# A Nanobody Interface with Holo-[Acyl-Carrier-Protein] Synthase

The starting design was a 118-residue nanobody modelled against holo-[acyl-carrier-protein] synthase from Nitrososphaerota, lying across a helix and the loop that follows it. All structures and binding effects described here were computed, not measured, and may be mistaken.

Target sequence: MKLLIGIDLQDLKKFRRAVNRSGDRFLKRIFTEREISYCYRFKDPIPHLAARFSAKEAFAKALKPVLEGRVFEWREIEVVSRGGKPVFNFSKRVMDALEKLGISDVELSLSHSGDYAVAVVLVSKC

Starting nanobody: QVQLQESGGGLVQPGGSLRLSCAASGSVSGIVAMGWYRQVPGKERELVATININGYTYFADSARGRFTISRGNAKNTVYLQMNNLKPEDTAVYYCWSALEDDPDNPTWGQGTQVTVSS

The predicted pose of the binder on its target:
């Protein structure tokens, strides 16, 4: 078993400016409607959106050593809430790729505080 | 806890307009988002529009440019203004709301029928 790890940190001030400047175009490129609808259920959705973007980036970083240049779209790396816990919901294309790479488990943790959001992704490869 | 009452549905000709209203009552002080889903028989509910207490809005592509969403002065009422209606907009429209302390479990209204037909 081999462990792969990715971490990503997002500056909430920069992320907020991107959302305010580009609006729906920016959000739709990164997030599913389910992700946007869920994050809008918080008074300030920006930390929650940024944490989910951070999760997608952390996932990409964790897999970069084994992906051989393959790139996934951000919307294929959906973050959903199950029992209050954020987890990945991958597209079929991503799931198939993970299976071919021998990836058995993907774990996610995300948080935000102050001016930052952070995500950590741990991947086990058999 | 929160009860939602929809109104404003009905029959309209293609190209026409309707305004849907949804009033929340009960424990409304914790509401941070409201919005609209719609359901065509035999299909899953789909998002139409949502509005956050701090003014963030989102529209599905099918609604963008034709629909607007707003909150009433009391902030526990949401309106969906639907312009240039098409037969494809025929559905049951459901209001929903979310509480800050329970974002996973939105409250749903009973639905109001919108029919676009000549």
């Amino acid at each position: 078993m081999k462990l792969l790890i990715g971490i990503d940190l997002q500056d909430l001030k920069k992320f907020r400016r991107a959302v305010n400047r580009s609006g729906d175009r920016f959000l739709k490129r990164i997030f599913t409607e389910r992700e946007i609808s869920y994050c809008y259920r918080f008074k300030d959705p920006i930390p929650h959106l940024a944490a989910r973007f951070s999760a997608k980036e952390a996932f990409a970083k964790a897999l970069k050593p084994v992906l051989e240049g393959r790139v996934f779209e951000w919307r294929e790396i959906e973050v959903v809430s199950r029992g209050g816990k954020p987890v990945f919901n991958f597209s079929k294309r991503v799931m198939d790729a993970l299976e071919k790479l021998g990836i058995s488990d993907v774990e996610l943790s995300l948080s935000h505080s102050g001016d930052y959001a952070v995500a950590v992704v741990l991947v086990s490869k058999c | 806890q929160v009860q939602l009452q929809e109104s404003g549905g009905g029959l309209v000709q293609p190209g026409g307009s309707l305004r849907l209203s949804c009033a929340a009552s009960g424990s409304v002080s914790g509401i941070v988002a409201m919005g609209w889903y719609r359901q065509v028989p035999g299909k899953e509910r789909e998002l139409v529009a949502t509005i956050n207490i701090n003014g963030y809005t989102y529209f599905a592509d099918s609604a963008r440019g034709r629909f607007t969403i707003s909150r009433g002065n009391a902030k526990n009422t949401v309106y969906l203004q639907m312009n240039n209606l098409k037969p494809e907009d025929t559905a049951v429209y459901y209001c929903w709301s979310a509480l800050e302390d329970d974002p996973d479990n939105p409250t749903w209204g009973q639905g109001t029928q919108v029919t676009v037909s000549s």

Residues are numbered sequentially along each chain, not by an antibody scheme. The binder's CDR2 covered target Tyr40 and its surroundings, while CDR1 and CDR3 gathered around target Arg41 and Lys43. At one edge, framework residues Asp61 and Arg64 formed salt bridges with target Lys28 and Asp24, respectively. Each design carried mutations in the binder and was compared with the current lead, initially the starting nanobody.

## CDR2 and its neighbours

The first design was V32L+N54Y+Y58L. Val32 had rested against target Arg41 and Lys43, Asn54 had hydrogen-bonded to the Lys43 backbone, and Tyr58 had covered target Asp24, Lys28, Glu33, Ile36 and Tyr40. Predicted binding was much weaker, and no reliable pose emerged. Losing the broad aromatic surface of Tyr58 may have mattered, but the mutations were not separated.

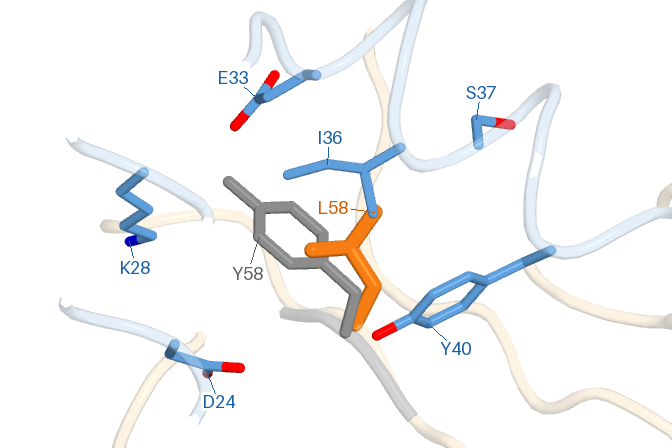
Y58L laid onto the earlier pose near target Lys28, Ile36 and Tyr40, with the old side chain gray, the new one orange and target residues blue. Throughout, dashed lines are the polar contacts of just the one model drawn; the text follows the consensus of the predictions, so the two can differ.

T50I replaced a CDR2 threonine that lay against target Tyr40. The modelled interaction got stronger, and this design became the current lead. Ile50 reached target Ser37 as well as Tyr40, although binder Asp104 lost its hydrogen bond to the target Gly84 backbone. The larger, nonpolar side chain probably filled the space beside the helix better.

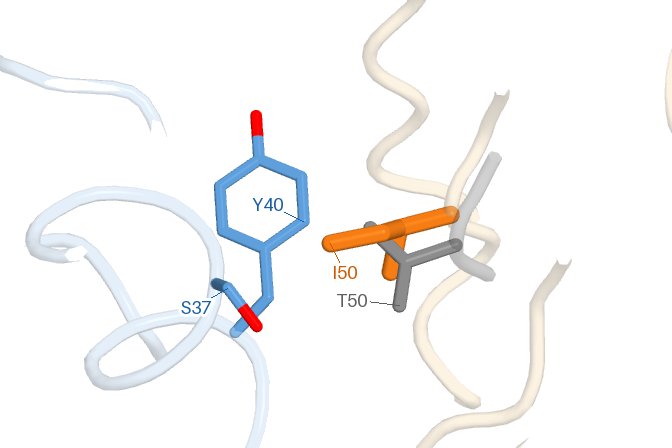
T50I beside target Ser37 and Tyr40.

In V32E+T57K+D104Y, the Val32 contacts were altered again, together with Thr57, whose backbone hydrogen-bonded to target Tyr40, and Asp104, which bonded to target Tyr38 and Ser81. The calculation strongly disfavored the combination. With no dependable pose, the cause could not be traced.

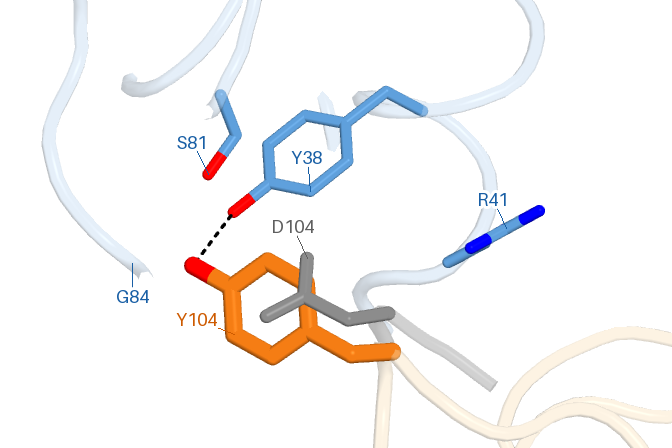
D104Y with target Tyr38, Arg41, Ser81 and Gly84.

I50G+Y56I+Y58F changed Ile50, beside target Ser37 and Tyr40, the widely contacting Tyr58, and Tyr56, which hydrogen-bonded to target Arg16 and covered Tyr40, Pro45 and Ile46. It was predicted to impair binding severely. Gly50 made no stable contact, Ile56 retained only Tyr40, and Phe58 met only Ser37 and Tyr40. Binder Asn52 also lost its hydrogen bonds to the target backbone, suggesting that the smaller side chains had collectively let CDR2 slip.

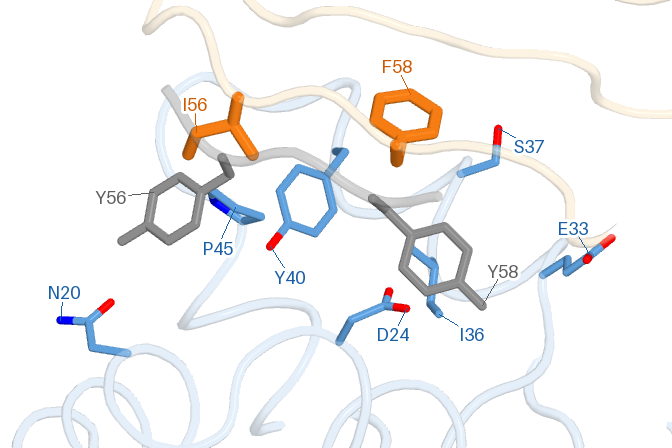
Y58F and Y56I near target Ile36, Ser37, Tyr40 and Pro45.

## The loops around target Arg41

T57M+A98G+L99S combined a change at Thr57, with its backbone bond to target Tyr40, and changes in CDR3, where Ala98 lay against target Arg41 and Leu99 grazed it. Predicted binding was stronger, and all three mutations entered the current lead. The new residues hardly touched the target themselves. However, binder Glu100 exchanged its salt bridge to target Lys43 for a backbone-to-backbone hydrogen bond with Arg41, and both it and Val32 now met target Phe42. Smaller residues may have allowed CDR3 to settle differently, though no single mutation could be credited.

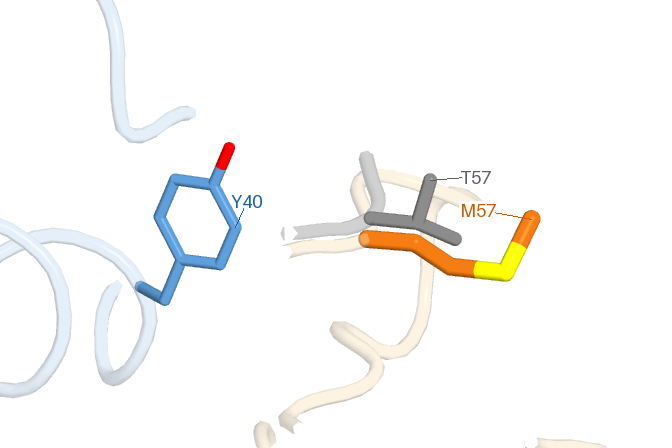
T57M beside target Tyr40.

S99Q changed only the new serine, which just brushed target Arg41. The modelled interaction got weaker. Gln99 was equally peripheral, but Glu100 regained the Lys43 salt bridge while losing its Phe42 contact and its bonds to the target's Arg41 and Lys43 backbone. Position 99 therefore seemed to act through the shape of the loop.

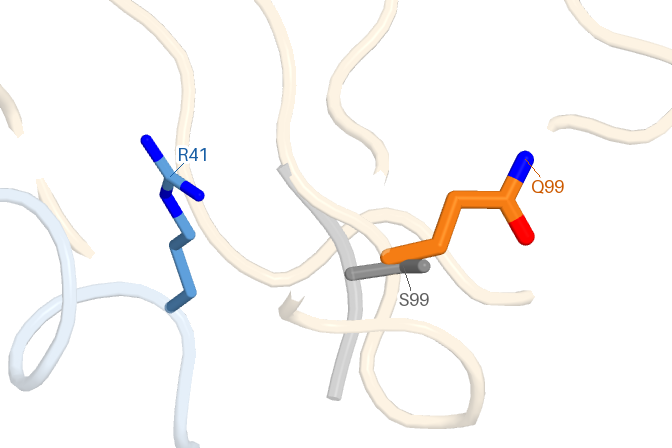
S99Q beside target Arg41.

A33N+N52Y replaced Ala33, in faint contact with target Tyr40 and Arg41, and Asn52, which hydrogen-bonded to the backbone of target Tyr40 and Phe42. The pair was heavily disfavored by the calculation and yielded no trustworthy pose. A tyrosine ring would be unlikely to reproduce the bonds of a compact amide, although Asn33 may also have contributed.

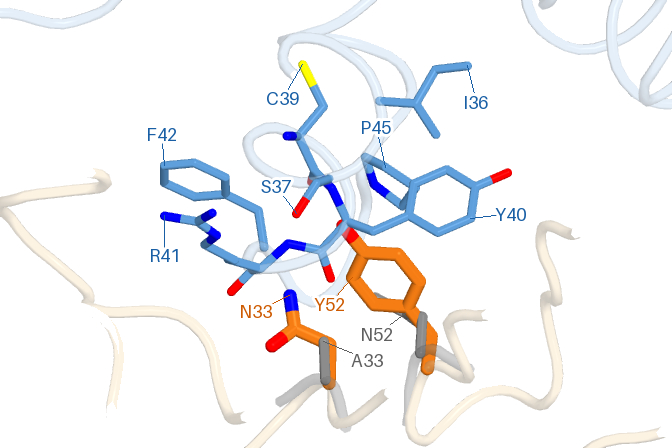
N52Y and A33N laid onto the earlier pose near target Tyr40, Arg41 and Phe42.

S99F+E100Y+D104E altered three CDR3 residues: Ser99 at the edge of target Arg41, Glu100 along target Arg41 to Lys43, and Asp104, bonded to target Tyr38, Ser81 and the Gly84 backbone. Predicted binding became far weaker. Phe99 remained peripheral, Tyr100 kept only the Phe42 contact, and Glu104 lost the Tyr38 bond. The missing backbone bonds at position 100 offered a plausible explanation.

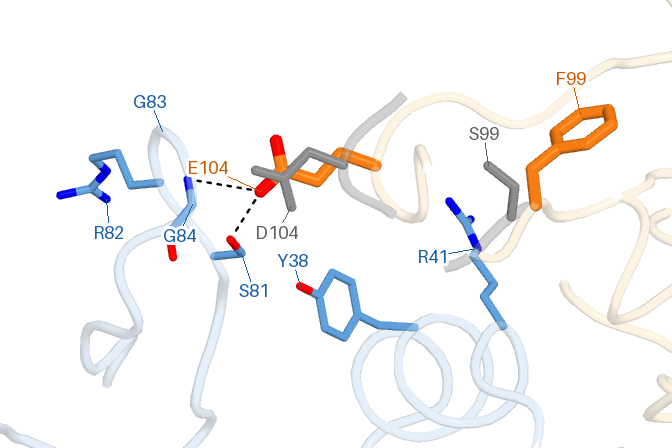
D104E and S99F near target Tyr38, Arg41, Ser81 and Gly84.

V32S removed a CDR1 valine that lay against target Arg41, Phe42 and Lys43. Predicted binding was essentially unchanged, and the current lead was retained. Ser32 hydrogen-bonded to the Arg41 backbone, perhaps compensating for the lost nonpolar contact.

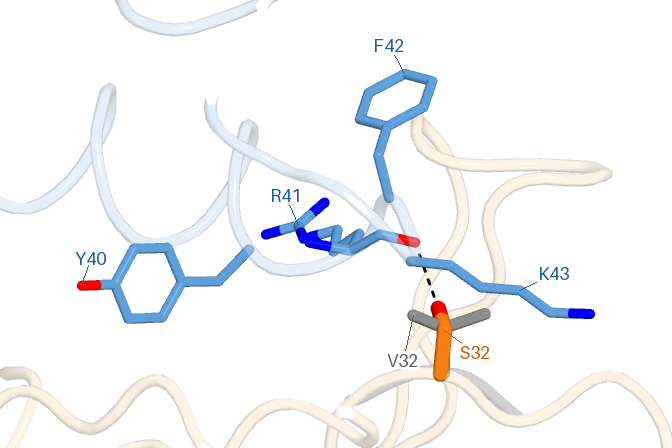
V32S with target Tyr40, Arg41, Phe42 and Lys43.

## The surface from target Tyr40 to Ile46

Y56R exchanged the tyrosine that bonded to target Arg16 and covered Tyr40, Pro45 and Ile46. The calculation showed no clear preference, so Tyr56 stayed. Arg56 preserved the packing and hydrogen-bonded to target Asn20, but brought its positive charge near Arg16, while binder Arg64 lost its salt bridge to target Asp24. A long side chain could apparently substitute for the ring here.

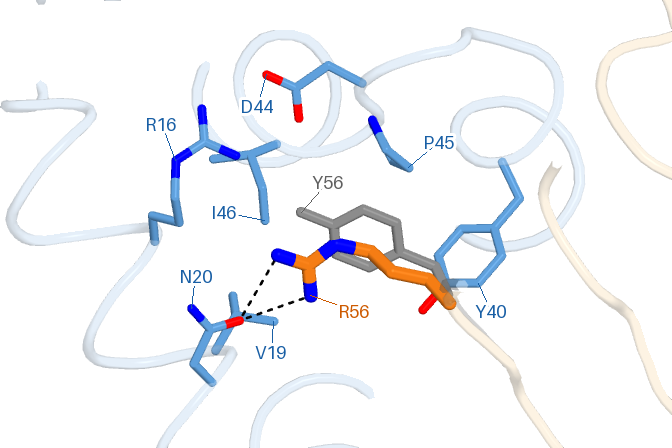
Y56R among target Arg16, Asn20, Tyr40, Pro45 and Ile46.

N52S+E100D shortened two residues that bonded to the target backbone, Asn52 at Tyr40 and Phe42, and Glu100 at Arg41 and Lys43. The modelled interaction got much weaker. Ser52 and Asp100 made only glancing contacts. Since aspartate preserved the negative charge, reach probably mattered at one or both positions.

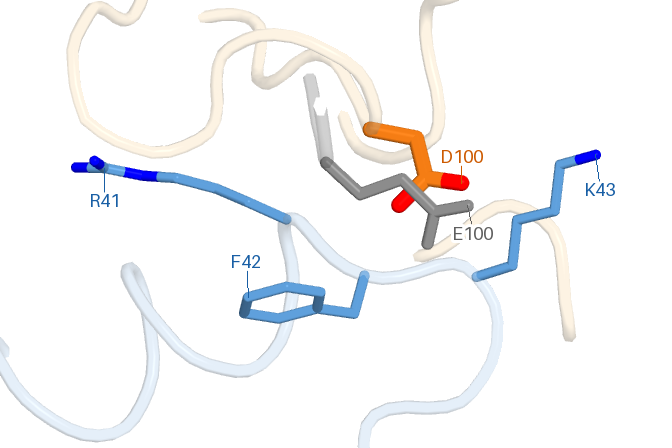
E100D beside target Arg41, Phe42 and Lys43.

N52G+Y56K+E100K replaced the same backbone-binding pair, along with Tyr56 over target Tyr40, Pro45 and Ile46. These mutations were predicted to impair binding greatly, and the complex could not be placed with confidence. Glycine has no side chain for hydrogen bonding, and the lysines may have been repelled by target Arg16 and Lys43.

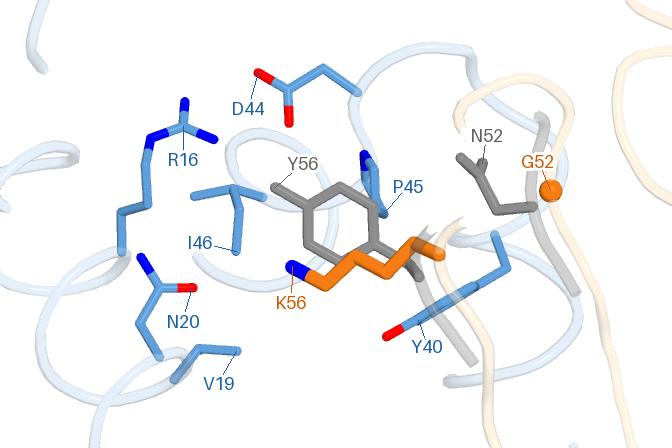
Y56K and N52G near target Arg16, Tyr40, Pro45 and Ile46.

E100Y tested the glutamate lying along target Arg41, Phe42 and Lys43 on its own. Predicted binding was far weaker. Tyr100 only skimmed Arg41 and Phe42, and the backbone bonds disappeared. This mutation was thus sufficient for a large predicted loss, probably because the ring could not follow the target loop as glutamate did.

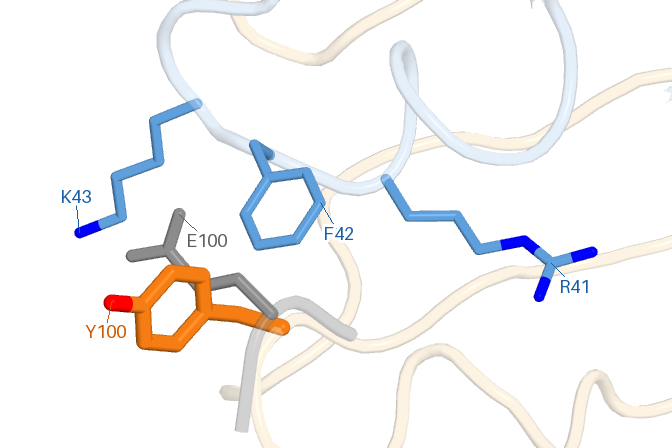
E100Y beside target Arg41, Phe42 and Lys43.

## The flanks and centre of the interface

I53T+Y56D+D104N changed Ile53, against target Lys43, Tyr56, between target Arg16 and Tyr40, and Asp104, bonded to target Tyr38, Ser81 and Gly84. The design was strongly disfavored by the calculation. All three replacements made only marginal contact, and binder Asn52 lost its bond to the Tyr40 backbone. Short Asp56 presumably could not span the surface covered by tyrosine or arginine, but its share of the loss was unresolved.

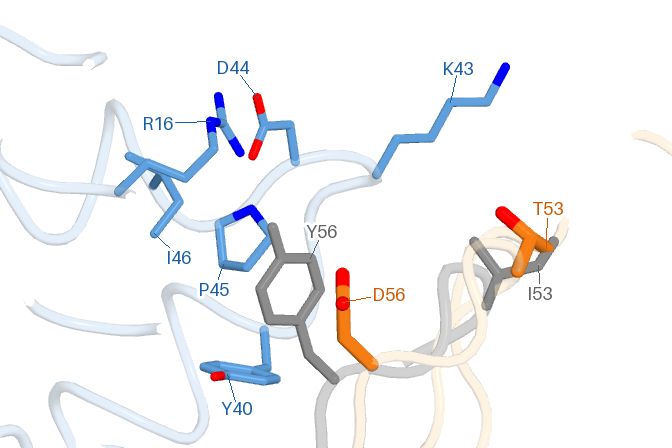
Y56D and I53T near target Arg16, Tyr40, Lys43 and Pro45.

S99G+D104Y paired a change at Ser99, on the fringe of target Arg41, with replacement of Asp104 and its bonds to target Tyr38, Ser81 and Gly84. The modelled interaction got weaker. Gly99 remained marginal, while Tyr104 lay against those three residues without hydrogen-bonding to them. Packing may have been a poor substitute for polar bonds, or glycine may have loosened the loop.

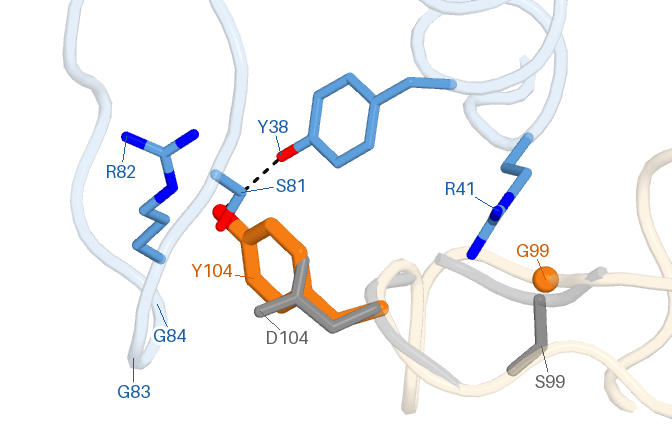
D104Y and S99G near target Tyr38, Arg41, Ser81 and Gly84.

A33L+W96T enlarged Ala33, which scarcely reached target Tyr40 and Arg41, and shrank Trp96, which rested on Arg41. The pair was predicted to improve binding and became the current lead. Leu33 packed against Tyr40 and Arg41, whereas Thr96 made no lasting contact. Binder Asn52 gained packing with Tyr40, and Ile53 lost contact with target Lys43. Removing tryptophan may have made room for leucine, but neither mutation was tested alone.

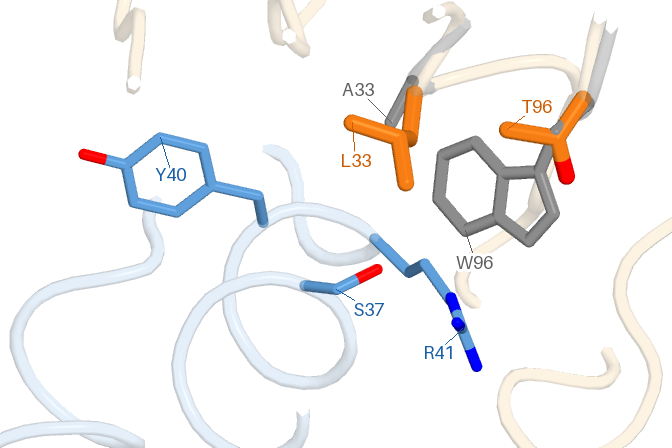
A33L and W96T with target Ser37, Tyr40 and Arg41.

## The resulting complex

The best design overall carried A33L+T50I+T57M+W96T+A98G+L99S. Its predicted binding was much stronger than that of the starting nanobody, and its interface was modelled with confidence.

Final nanobody: QVQLQESGGGLVQPGGSLRLSCAASGSVSGIVLMGWYRQVPGKERELVAIININGYMYFADSARGRFTISRGNAKNTVYLQMNNLKPEDTAVYYCTSGSEDDPDNPTWGQGTQVTVSS

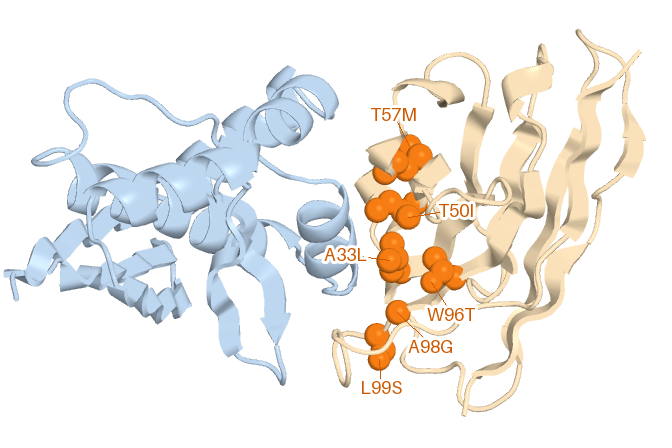
The whole final complex, with the target pale blue, the binder pale orange and side chains differing from the start as orange spheres.

## What the target asks of a binder

The predictions favored close nonpolar packing around target Tyr40, supplied by binder Ile50 and probably Leu33, with broad coverage from Tyr58 and a long or aromatic residue at position 56. They also favored hydrogen bonds to the target backbone from Tyr40 to Lys43, through binder Asn52, Asn54 and Glu100. Glu100 had the most direct support, since the asparagines were changed only in combinations. Serine was preferred to glutamine at position 99, while position 32 accepted valine or serine. Aspartate at 104, facing target Ser81 and Gly84, appeared worth keeping, again on evidence from combined mutations.

The calculations argued against tyrosine at position 100 and, less specifically, against stripping bulk from CDR2, replacing Asn52, or adding lysines near the target's basic residues.